User: The target is the YdaF protein from Weissella.

Target sequence: MGELKTRLANLTQFESERLVMRHAVETDAADMYELFHDPEVTRWIHVPVPESVAETLEYSIRRYHLADPLGKYVLIEKASGKMIGSIDIRLTEKNASAETGYVLNHDYWGAGYMTEALKAVIRVGFEQLGLHRIESYHAPANAASGRVMQRAGMTYEGRLRDYERLPNGTFVDSNVYSILKTEYDH

Starting nanobody, numbered sequentially: QVQLVESGGGLVQPGGSLRLSCAASGFTFSDYYMYWVRQAPGKGPEWLSHMSPDGKFTKYTDSVKGRFTISRDNAKNTLYLQMNSLKPDDTAVYYCVAVSIFGYGDDYWGQGTQVTVSS

The two are predicted to dock like this:
Amino acid sequence: MGELKTRLANLTQFESERLVMRHAVETDAADMYELFHDPEVTRWIHVPVPESVAETLEYSIRRYHLADPLGKYVLIEKASGKMIGSIDIRLTEKNASAETGYVLNHDYWGAGYMTEALKAVIRVGFEQLGLHRIESYHAPANAASGRVMQRAGMTYEGRLRDYERLPNGTFVDSNVYSILKTEYDH
Amino acid sequence: QVQLVESGGGLVQPGGSLRLSCAASGFTFSDYYMYWVRQAPGKGPEWLSHMSPDGKFTKYTDSVKGRFTISRDNAKNTLYLQMNSLKPDDTAVYYCVAVSIFGYGDDYWGQGTQVTVSS
């Protein structure tokens, strides 16, 4: 097919009321370091956490975001211009589906930003990309992430036992939420 | 046919030293964070240390800091763990893990090597 991937590649920016979702640039490094330097943010993240702005620039921005920008966005708060989080769209083209994951700067929790961003991804995923299904996963103990998915209109599908083996060797469950195009249209 | 093969384990007395090796093949070793993880009998797995792809950044858990040293040789596709001042509590199976920077793909695990610290 390739058509879905092409549409995603053309989706270089999109917006919500308070946020711009765009691809990362090198000058995001300081804000991105701030985002990941908070233990409350990183307790649910299973990749190595950068220990400096320089490590963030090299591995999070250059080797991850810039090396393959497809479906990878940072959240820019319109009012301040600050990068306050990230959200992604990872395609399964044969199924016309995508998985989305997200993270938000701890100082910006509790103000509806993550729900707003997730709703924007759902909107562009169905309206611009032509997806059939969008899904997301969260650790059962991360109840706040589950509430974000519920508020965005997603449906709980179940708890997958020992679904993920973390790099530290721990096996963890994942809760699965999804939304279908047919549900979105109503 | 990704492989991670640990070696260098064995029986050692308290206070002794061992150097573990992890030979990698079947993937681009220099693109991965590399981890050492151990699992003692009857306990959950414990992360010990990791090192960035180019070797510039390292981190250790408190219980091994100052006693263990992680290193890598990207030309030889090999990860190392120098373990000094070994204690009975260090008895475990030691695993190397290649960790995808992005968490979406495959992390690769070795089969482990046994380290036994006993007088």
């Amino acid at each position: 097919m390739g058509e879905l991937k092409t549409r995603l590649a053309n989706l270089t920016q999109f917006e919500s009321e308070r946020l711009v979702m765009r691809h990362a640039v090198e000058t995001d490094a300081a804000d991105m370091y701030e985002l990941f330097h908070d233990p409350e943010v990183t307790r649910w993240i299973h990749v190595p956490v950068p220990e400096s702005v320089a490590e963030t620039l090299e591995y999070s921005i250059r080797r991850y975001h810039l090396a393959d920008p497809l479906g990878k966005y940072v959240l820019i708060e319109k009012a301040s211009g600050k990068m306050i989080g990230s959200i992604d769209i990872r395609l399964t083209e044969k199924n016309a589906s995508a998985e989305t994951g997200y993270v938000l700067n701890h100082d910006y929790w509790g103000a509806g930003y993550m729900t707003e961003a997730l709703k924007a991804v759902i909107r562009v995923g169905f309206e611009q990309l032509g997806l059939h299904r969008i899904e997301s996963y969260h650790a059962p103990a991360n109840a706040a992430s589950g509430r974000v998915m519920q508020r965005a209109g997603m449906t709980y599908e179940g708890r997958l036992r020992d679904y993920e083996r973390l790099p530290n060797g721990t096996f963890v469950d994942s809760n699965v939420y999804s939304i279908l195009k047919t549900e979105y249209d109503h | 046919q990704v492989q991670l093969v640990e070696s260098g384990g064995g029986l050692v007395q308290p206070g002794g030293s061992l150097r573990l090796s992890c030979a990698a093949s079947g993937f681009t070793f220099s693109d991965y964070y590399m981890y050492w993880v151990r699992q003692a009998p009857g306990k959950g797995p414990e992360w010990l240390s990791h090192m960035s792809p180019d070797g510039k950044f390292t981190k250790y858990t408190d219980s091994v800091k100052g006693r263990f040293t992680i290193s890598r040789d990207n030309a030889k596709n090999t990860l190392y763990l120098q373990m000094n001042s070994l204690k009975p509590d260090d008895t475990a199976v030691y695993y190397c893990v290649a960790v995808s920077i992005f968490g979406y793909g495959d992390d690769y695990w070795g089969q482990g090597t046994q380290v036994t610290v006993s007088s």

Expert: All structures and effects described here are unverified predictions from a structural model, not measurements.

User: What does I to Y at nanobody position 101 do?

Expert: Predicted affinity is about the same. In CDR3, I101 only grazes target V47 and Y59, whereas tyrosine rests against target P48 and Y59, and framework W109 picks up target P167. The added contact brings no clear benefit, so the starting design remains the current lead.

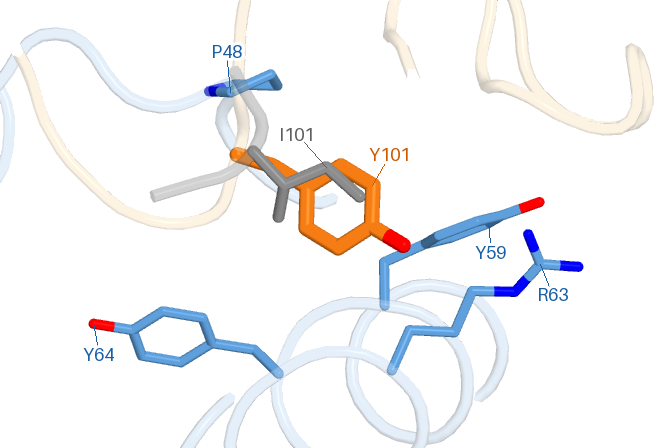
I to Y at position 101 near target P48, Y59, R63 and Y64, with the old side chain gray, the new one orange and target residues blue. Each close-up shows one of several predicted models, with close polar atoms joined by dashes; a bond that most other predictions lack is treated as absent in the text.

User: And F to W at position 57?

Expert: The calculation is indifferent to it. This CDR2 residue lies against target E55 and Y59, and the larger ring adds target A54. There seems to be room for bulk but no reward, and the substitution is not kept.

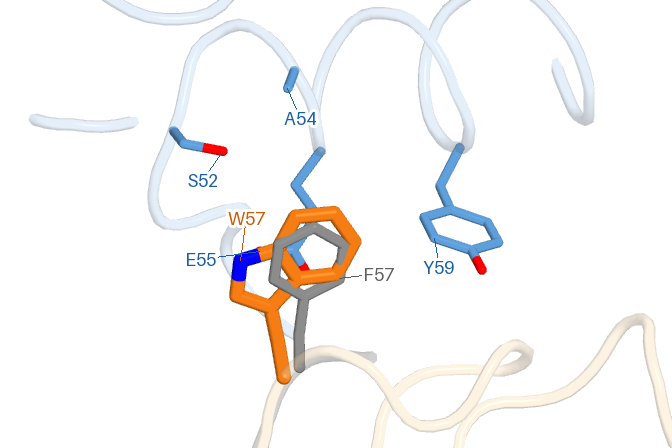
F to W at position 57, with target A54, E55 and Y59.

User: What about Y to F at position 104?

Expert: Predicted affinity holds steady. Without its hydroxyl, this CDR3 ring trades target Y64 for target R90, suggesting that the hydroxyl contributes little here. The current lead stays.

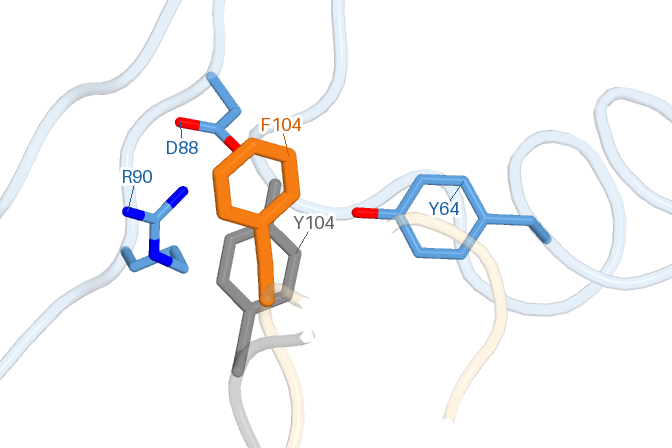
Y to F at position 104, with target Y64, D88 and R90.

User: How does V to F at position 99 fare?

Expert: Predicted affinity falls, so it is dropped. V99 in CDR3 sits against target P167, but the variant has no reliable placement on the target. A phenyl ring may be too large for that space.

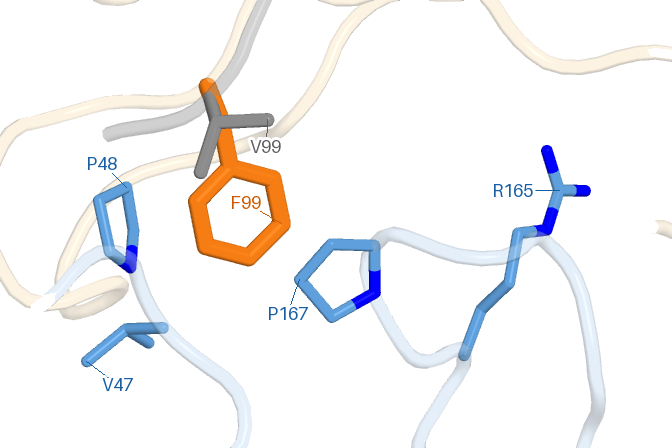
V to F at position 99, with target V47, P48 and P167.

User: Suppose we combine Y to H at position 35, S to P at 52 and S to W at 100.

Expert: That is predicted to destabilize the complex severely. In the current lead, Y35 in CDR1 meets target P167, S52 in CDR2 meets target Y59, and S100 in CDR3 brushes target V47. The variant's position is uncertain, so no single substitution can be blamed, and none is kept.

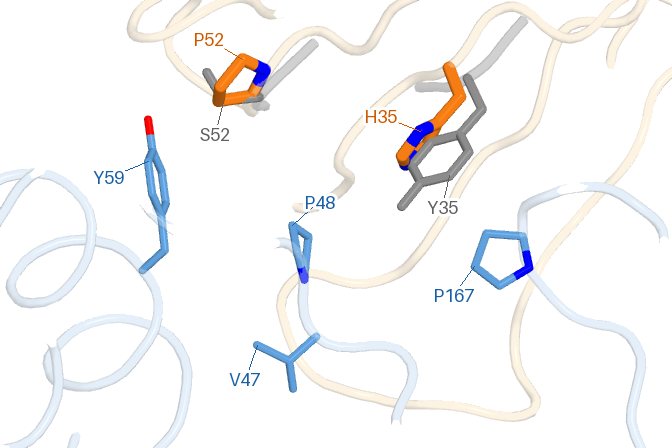
Y to H at position 35 and S to P at 52, with target P48, Y59 and P167.

User: What about F to L at position 57 with Y to R at 104?

Expert: Predicted affinity rises, and this variant becomes the current lead. L57 keeps target E55 and exchanges target Y59 for E51. R104 gives up the tyrosine's contact with target Y64 and only skims target R90. These contacts do not explain the gain, and neither substitution can be credited alone.

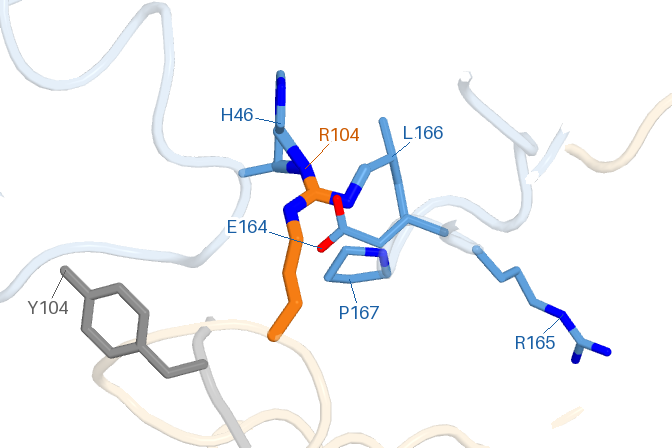
Y to R at position 104, with the old binder laid onto the new pose near target H46, R165 and P167.

User: Next is Y to R at position 33, G to Y at 103 and R to Y at 104.

Expert: The calculation strongly disfavors it. Beforehand, Y33 in CDR1 rests on target P48, G103 has no consistent partner, and R104 lightly touches target R90. No dependable pose emerges afterward. Losing the ring against proline could matter, but the effects cannot be separated. The current lead stands.

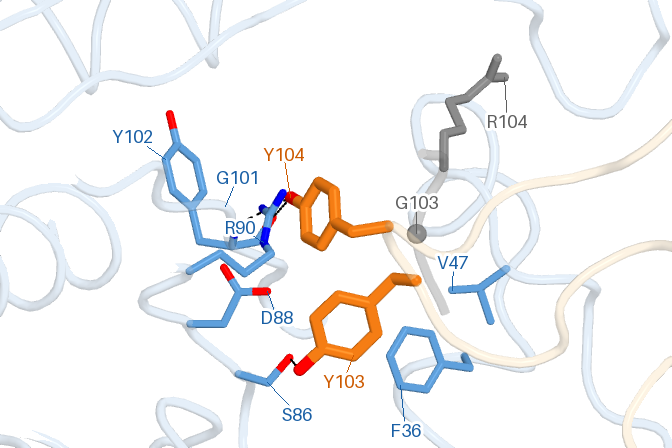
G to Y at position 103 and R to Y at 104, with target F36, R90 and Y102.

User: And Y to V at position 33, L to Y at 57 and D to A at 107?

Expert: Predicted affinity is lower, so these are left behind. V33 still meets target P48, Y57 swaps target E51 for Y59, and A107 in CDR3 keeps a faint contact with target R165 but not P167. R104 reaches target E99, but framework V37 and P45 lose target N168 and T170, and binder D54 approaches the similarly charged target E58. Those shifts may contribute to the loss.

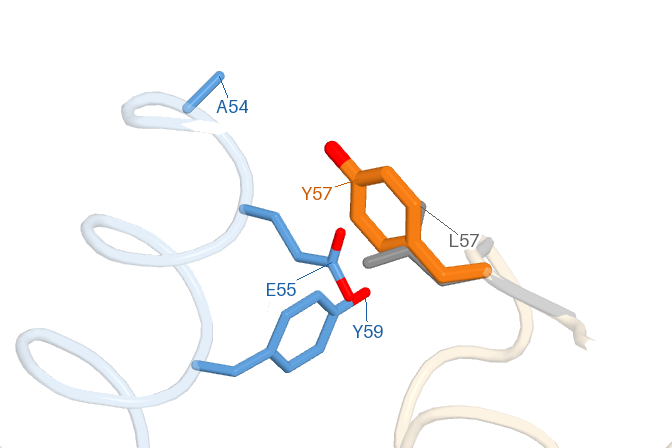
L to Y at position 57, with the old binder laid onto the new pose near target A54, E55 and Y59.

User: What does V to R at position 97 do?

Expert: Predicted affinity falls sharply, and valine stays. V97, at the base of CDR3, just reaches target P167, and with arginine the binder cannot be placed reliably. A long, charged side chain may crowd this spot or disturb the loop.

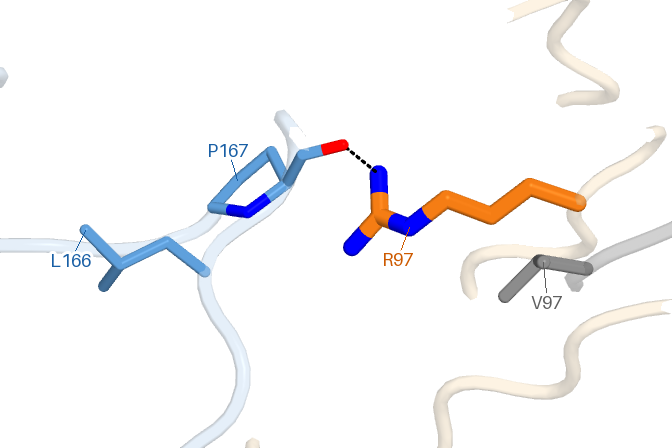
V to R at position 97, with target L166 and P167.

User: What happens with I to Y at position 101 in the current lead?

Expert: This time it is expected to enhance affinity, and it is carried forward. Isoleucine contacts only target Y59, while tyrosine spans target Y59, S60 and Y64 and hydrogen-bonds to S60. That apparently outweighs binder D54 nearing target E58 and binder P45 losing target T170. Since the same substitution was neutral earlier, its value seems to depend on how the binder sits with L57 and R104 present.

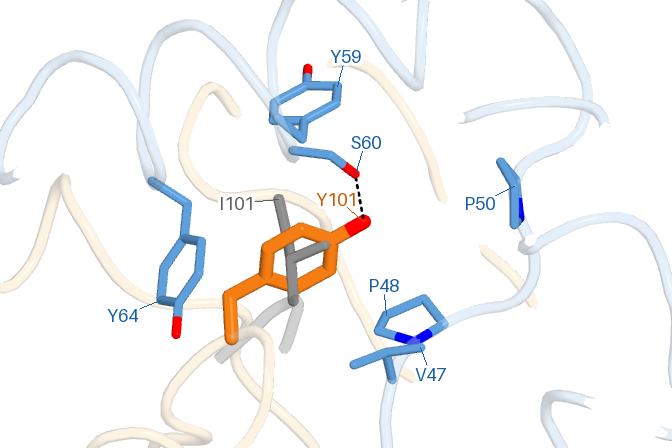
I to Y at position 101, with target Y59, S60 and Y64.

User: How about S to M at position 52, R to E at 104 and D to V at 107?

Expert: Predicted affinity is far lower, and the variant is discarded. S52 hydrogen-bonds to target Y59, R104 lies against target Y64 near the positive target K72, and D107 grazes target R165 and P167. Glutamate might seem to suit a nearby lysine, but the variant finds no clear pose. Methionine's lack of a hydroxyl is one possible cause.

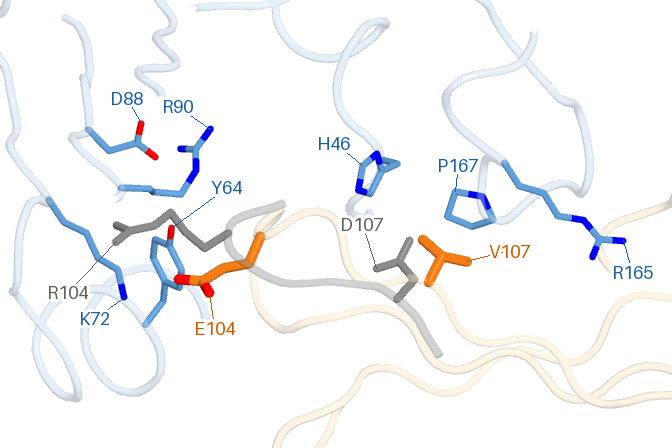
R to E at position 104 and D to V at 107, with target Y64, K72, R90 and R165.

User: And Y to A at position 35, Y to F at 101 and F to L at 102?

Expert: Together they are expected to reduce affinity greatly, so the current lead holds. A35 no longer reaches target P167. F101 keeps target Y59 and S60 but loses Y64 and the hydrogen bond to S60. L102 in CDR3 retains target F36 and Y64 but not S60. Each side chain shrinks, and the losses may add up.

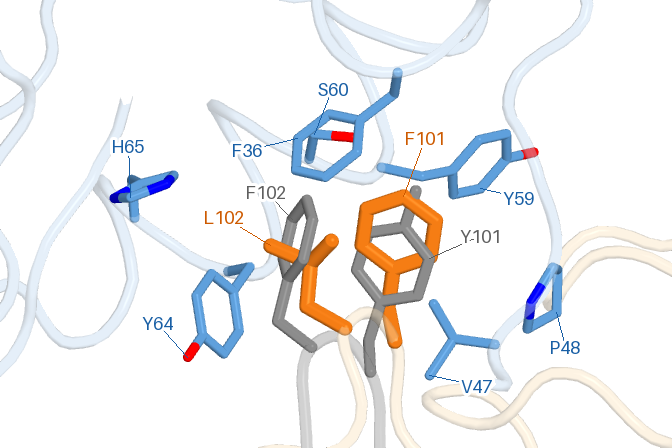
Y to F at position 101 and F to L at 102, with target F36, Y59, S60 and Y64.

User: What about Y to I at position 33, V to T at 99 and R to F at 104?

Expert: Predicted affinity drops steeply, and none is retained. I33 keeps target P48 but loses Y59, and the more polar T99 only brushes target H46 and P167. F104 leaves target Y64 for G101, Y102 and V103, with a backbone hydrogen bond to target R90. Binder P45 regains target T170, but binder Y101 loses target Y64 and its bond to S60. The new contacts seem not to offset these losses.

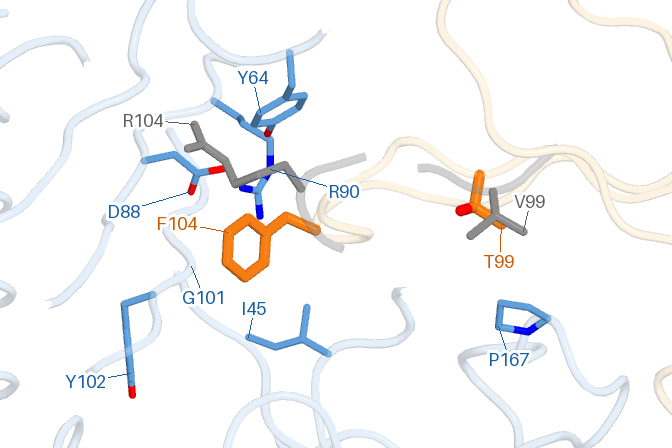
R to F at position 104 and V to T at 99, with the old binder laid onto the new pose near target R90, Y102 and P167.

User: Next, Y to F at position 35 with F to D at 102.

Expert: Predicted affinity is essentially unchanged, as is the current lead. F35 keeps target P167 and adds P48, while binder P45 reaches target T170. D102 keeps target Y64 but gives up F36 and S60. Either both substitutions are tolerated or their effects cancel.

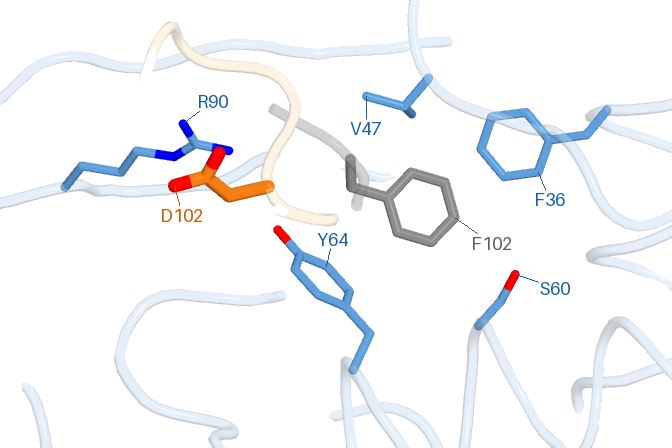
F to D at position 102, with target F36, S60, Y64 and R90.

User: What does D to N at position 31 do?

Expert: It is favored by the calculation and joins the current lead. D31 in CDR1 hardly reaches target R63, whereas asparagine settles against it, and binder P45 gains target T170. Removing a negative charge beside arginine is not an obvious improvement, but the aspartate made no salt bridge, and the neutral amide may simply fit more closely.

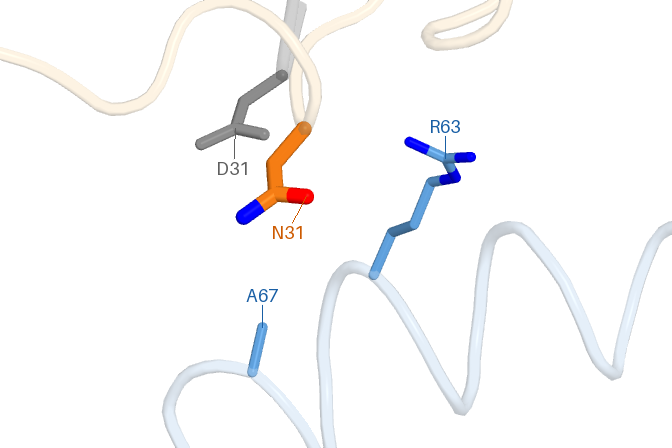
D to N at position 31, with target R63 and A67.

User: And Y to W at position 35 with D to R at 54?

Expert: The pair is predicted to destabilize the complex greatly and is set aside. Y35 contacts target P48 and P167, while D54 in CDR2 hydrogen-bonds to target Y59 despite nearby target E58. Arginine could relieve that repulsion, yet no trustworthy pose results. Either larger side chain might fit poorly.

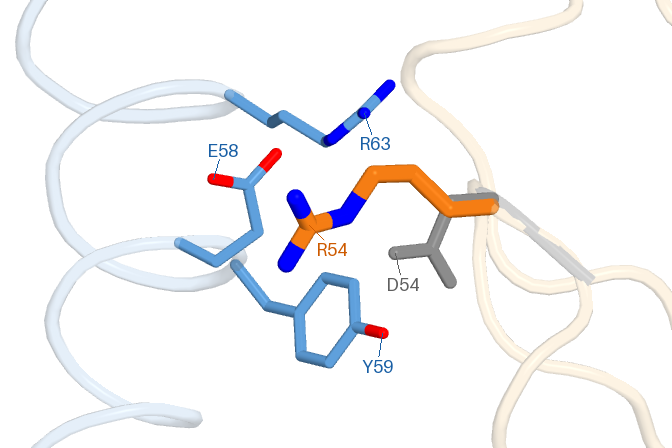
D to R at position 54, with the variant laid onto the earlier design's pose near target E58, Y59 and R63.

User: How about S to R at position 52?

Expert: Predicted affinity falls, so serine stays. Arginine trades serine's contact and hydrogen bond with target Y59 for a salt bridge to target E55. Binder Y33 also bonds to E55, and binder D54 moves away from target E58, but binder P53 and P45 lose target R63 and T170. The snug fit of a small residue seems worth more than the charge pair.

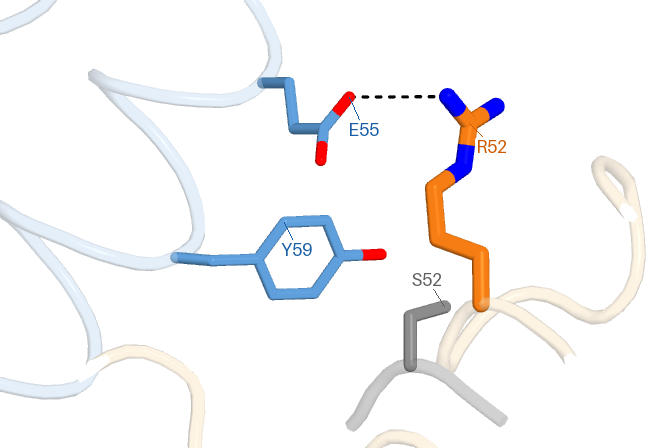
S to R at position 52, with target E55 and Y59.

User: What about G to L at position 103, D to N at 106 and D to A at 107?

Expert: Predicted affinity is higher, making this the current lead. Glycine only skimmed target V47, while L103 nestles against target F36, G101, Y102 and V103. Position 106 goes from grazing target R90 to hydrogen-bonding with the backbone of target H46, and A107 rests firmly on target P167. Binder F102 also gains target R90, and the backbone of binder G105 bonds to target E164. Filling a largely hydrophobic patch and shedding negative charge may both help, though the substitutions share the credit.

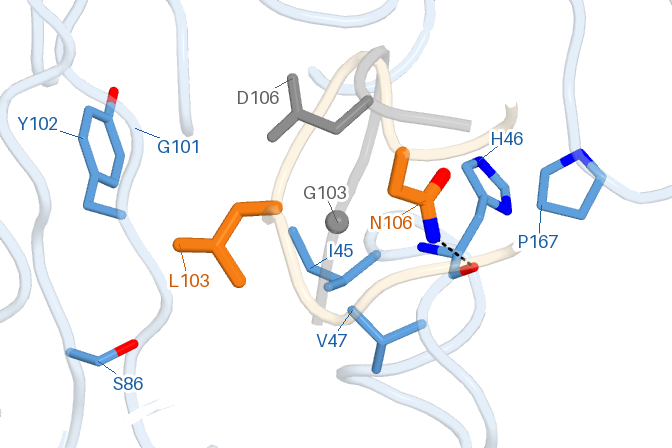
G to L at position 103 and D to N at 106, with the old binder laid onto the new pose near target H46, G101 and Y102.

User: Which design is best overall?

Expert: That last variant, whose predicted affinity is far higher than the starting design's. It carries N31, L57, Y101, L103, R104, N106 and A107, and its interface is modelled with confidence.

Final sequence: QVQLVESGGGLVQPGGSLRLSCAASGFTFSNYYMYWVRQAPGKGPEWLSHMSPDGKLTKYTDSVKGRFTISRDNAKNTLYLQMNSLKPDDTAVYYCVAVSYFLRGNAYWGQGTQVTVSS

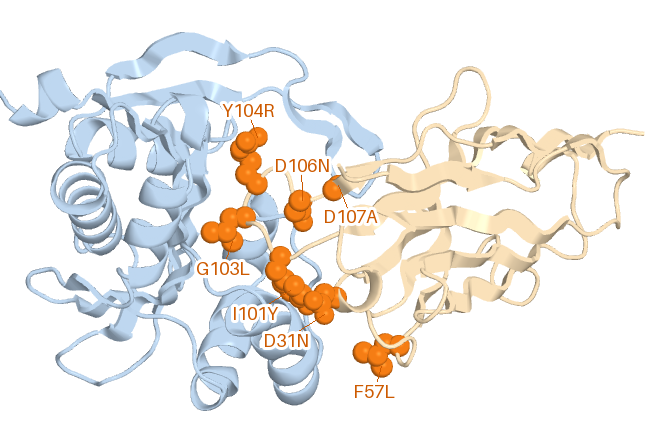
The whole final complex, with the target pale blue, the binder pale orange and side chains that differ from the start as orange spheres.

User: What does this target want from a binder?

Expert: The predictions favor close packing around target Y59, P48 and P167. Binder Y33 and Y101 cover target P48 and Y59, while S52 and D54 hydrogen-bond to Y59. Target P167 is met by an aromatic ring at binder position 35 and compact side chains at 99 and 107, with framework P45 and W109 holding the neighboring target residues.

The favored design also has leucine at 103 against target F36 and Y102, and neutral amides at 31 and 106 beside target R63 and H46. Salt bridges join binder K59 to target E51 and binder R104 to target E99. Binder positions 57 and 102 appear more forgiving.

The calculation argues against arginine at 52 or 97 and phenylalanine at 99. Every variant replacing Y33, or putting A, H or W at 35, is also disfavored, although other substitutions accompany each. A new salt bridge or extra contact is not expected to pay if it disrupts the existing fit.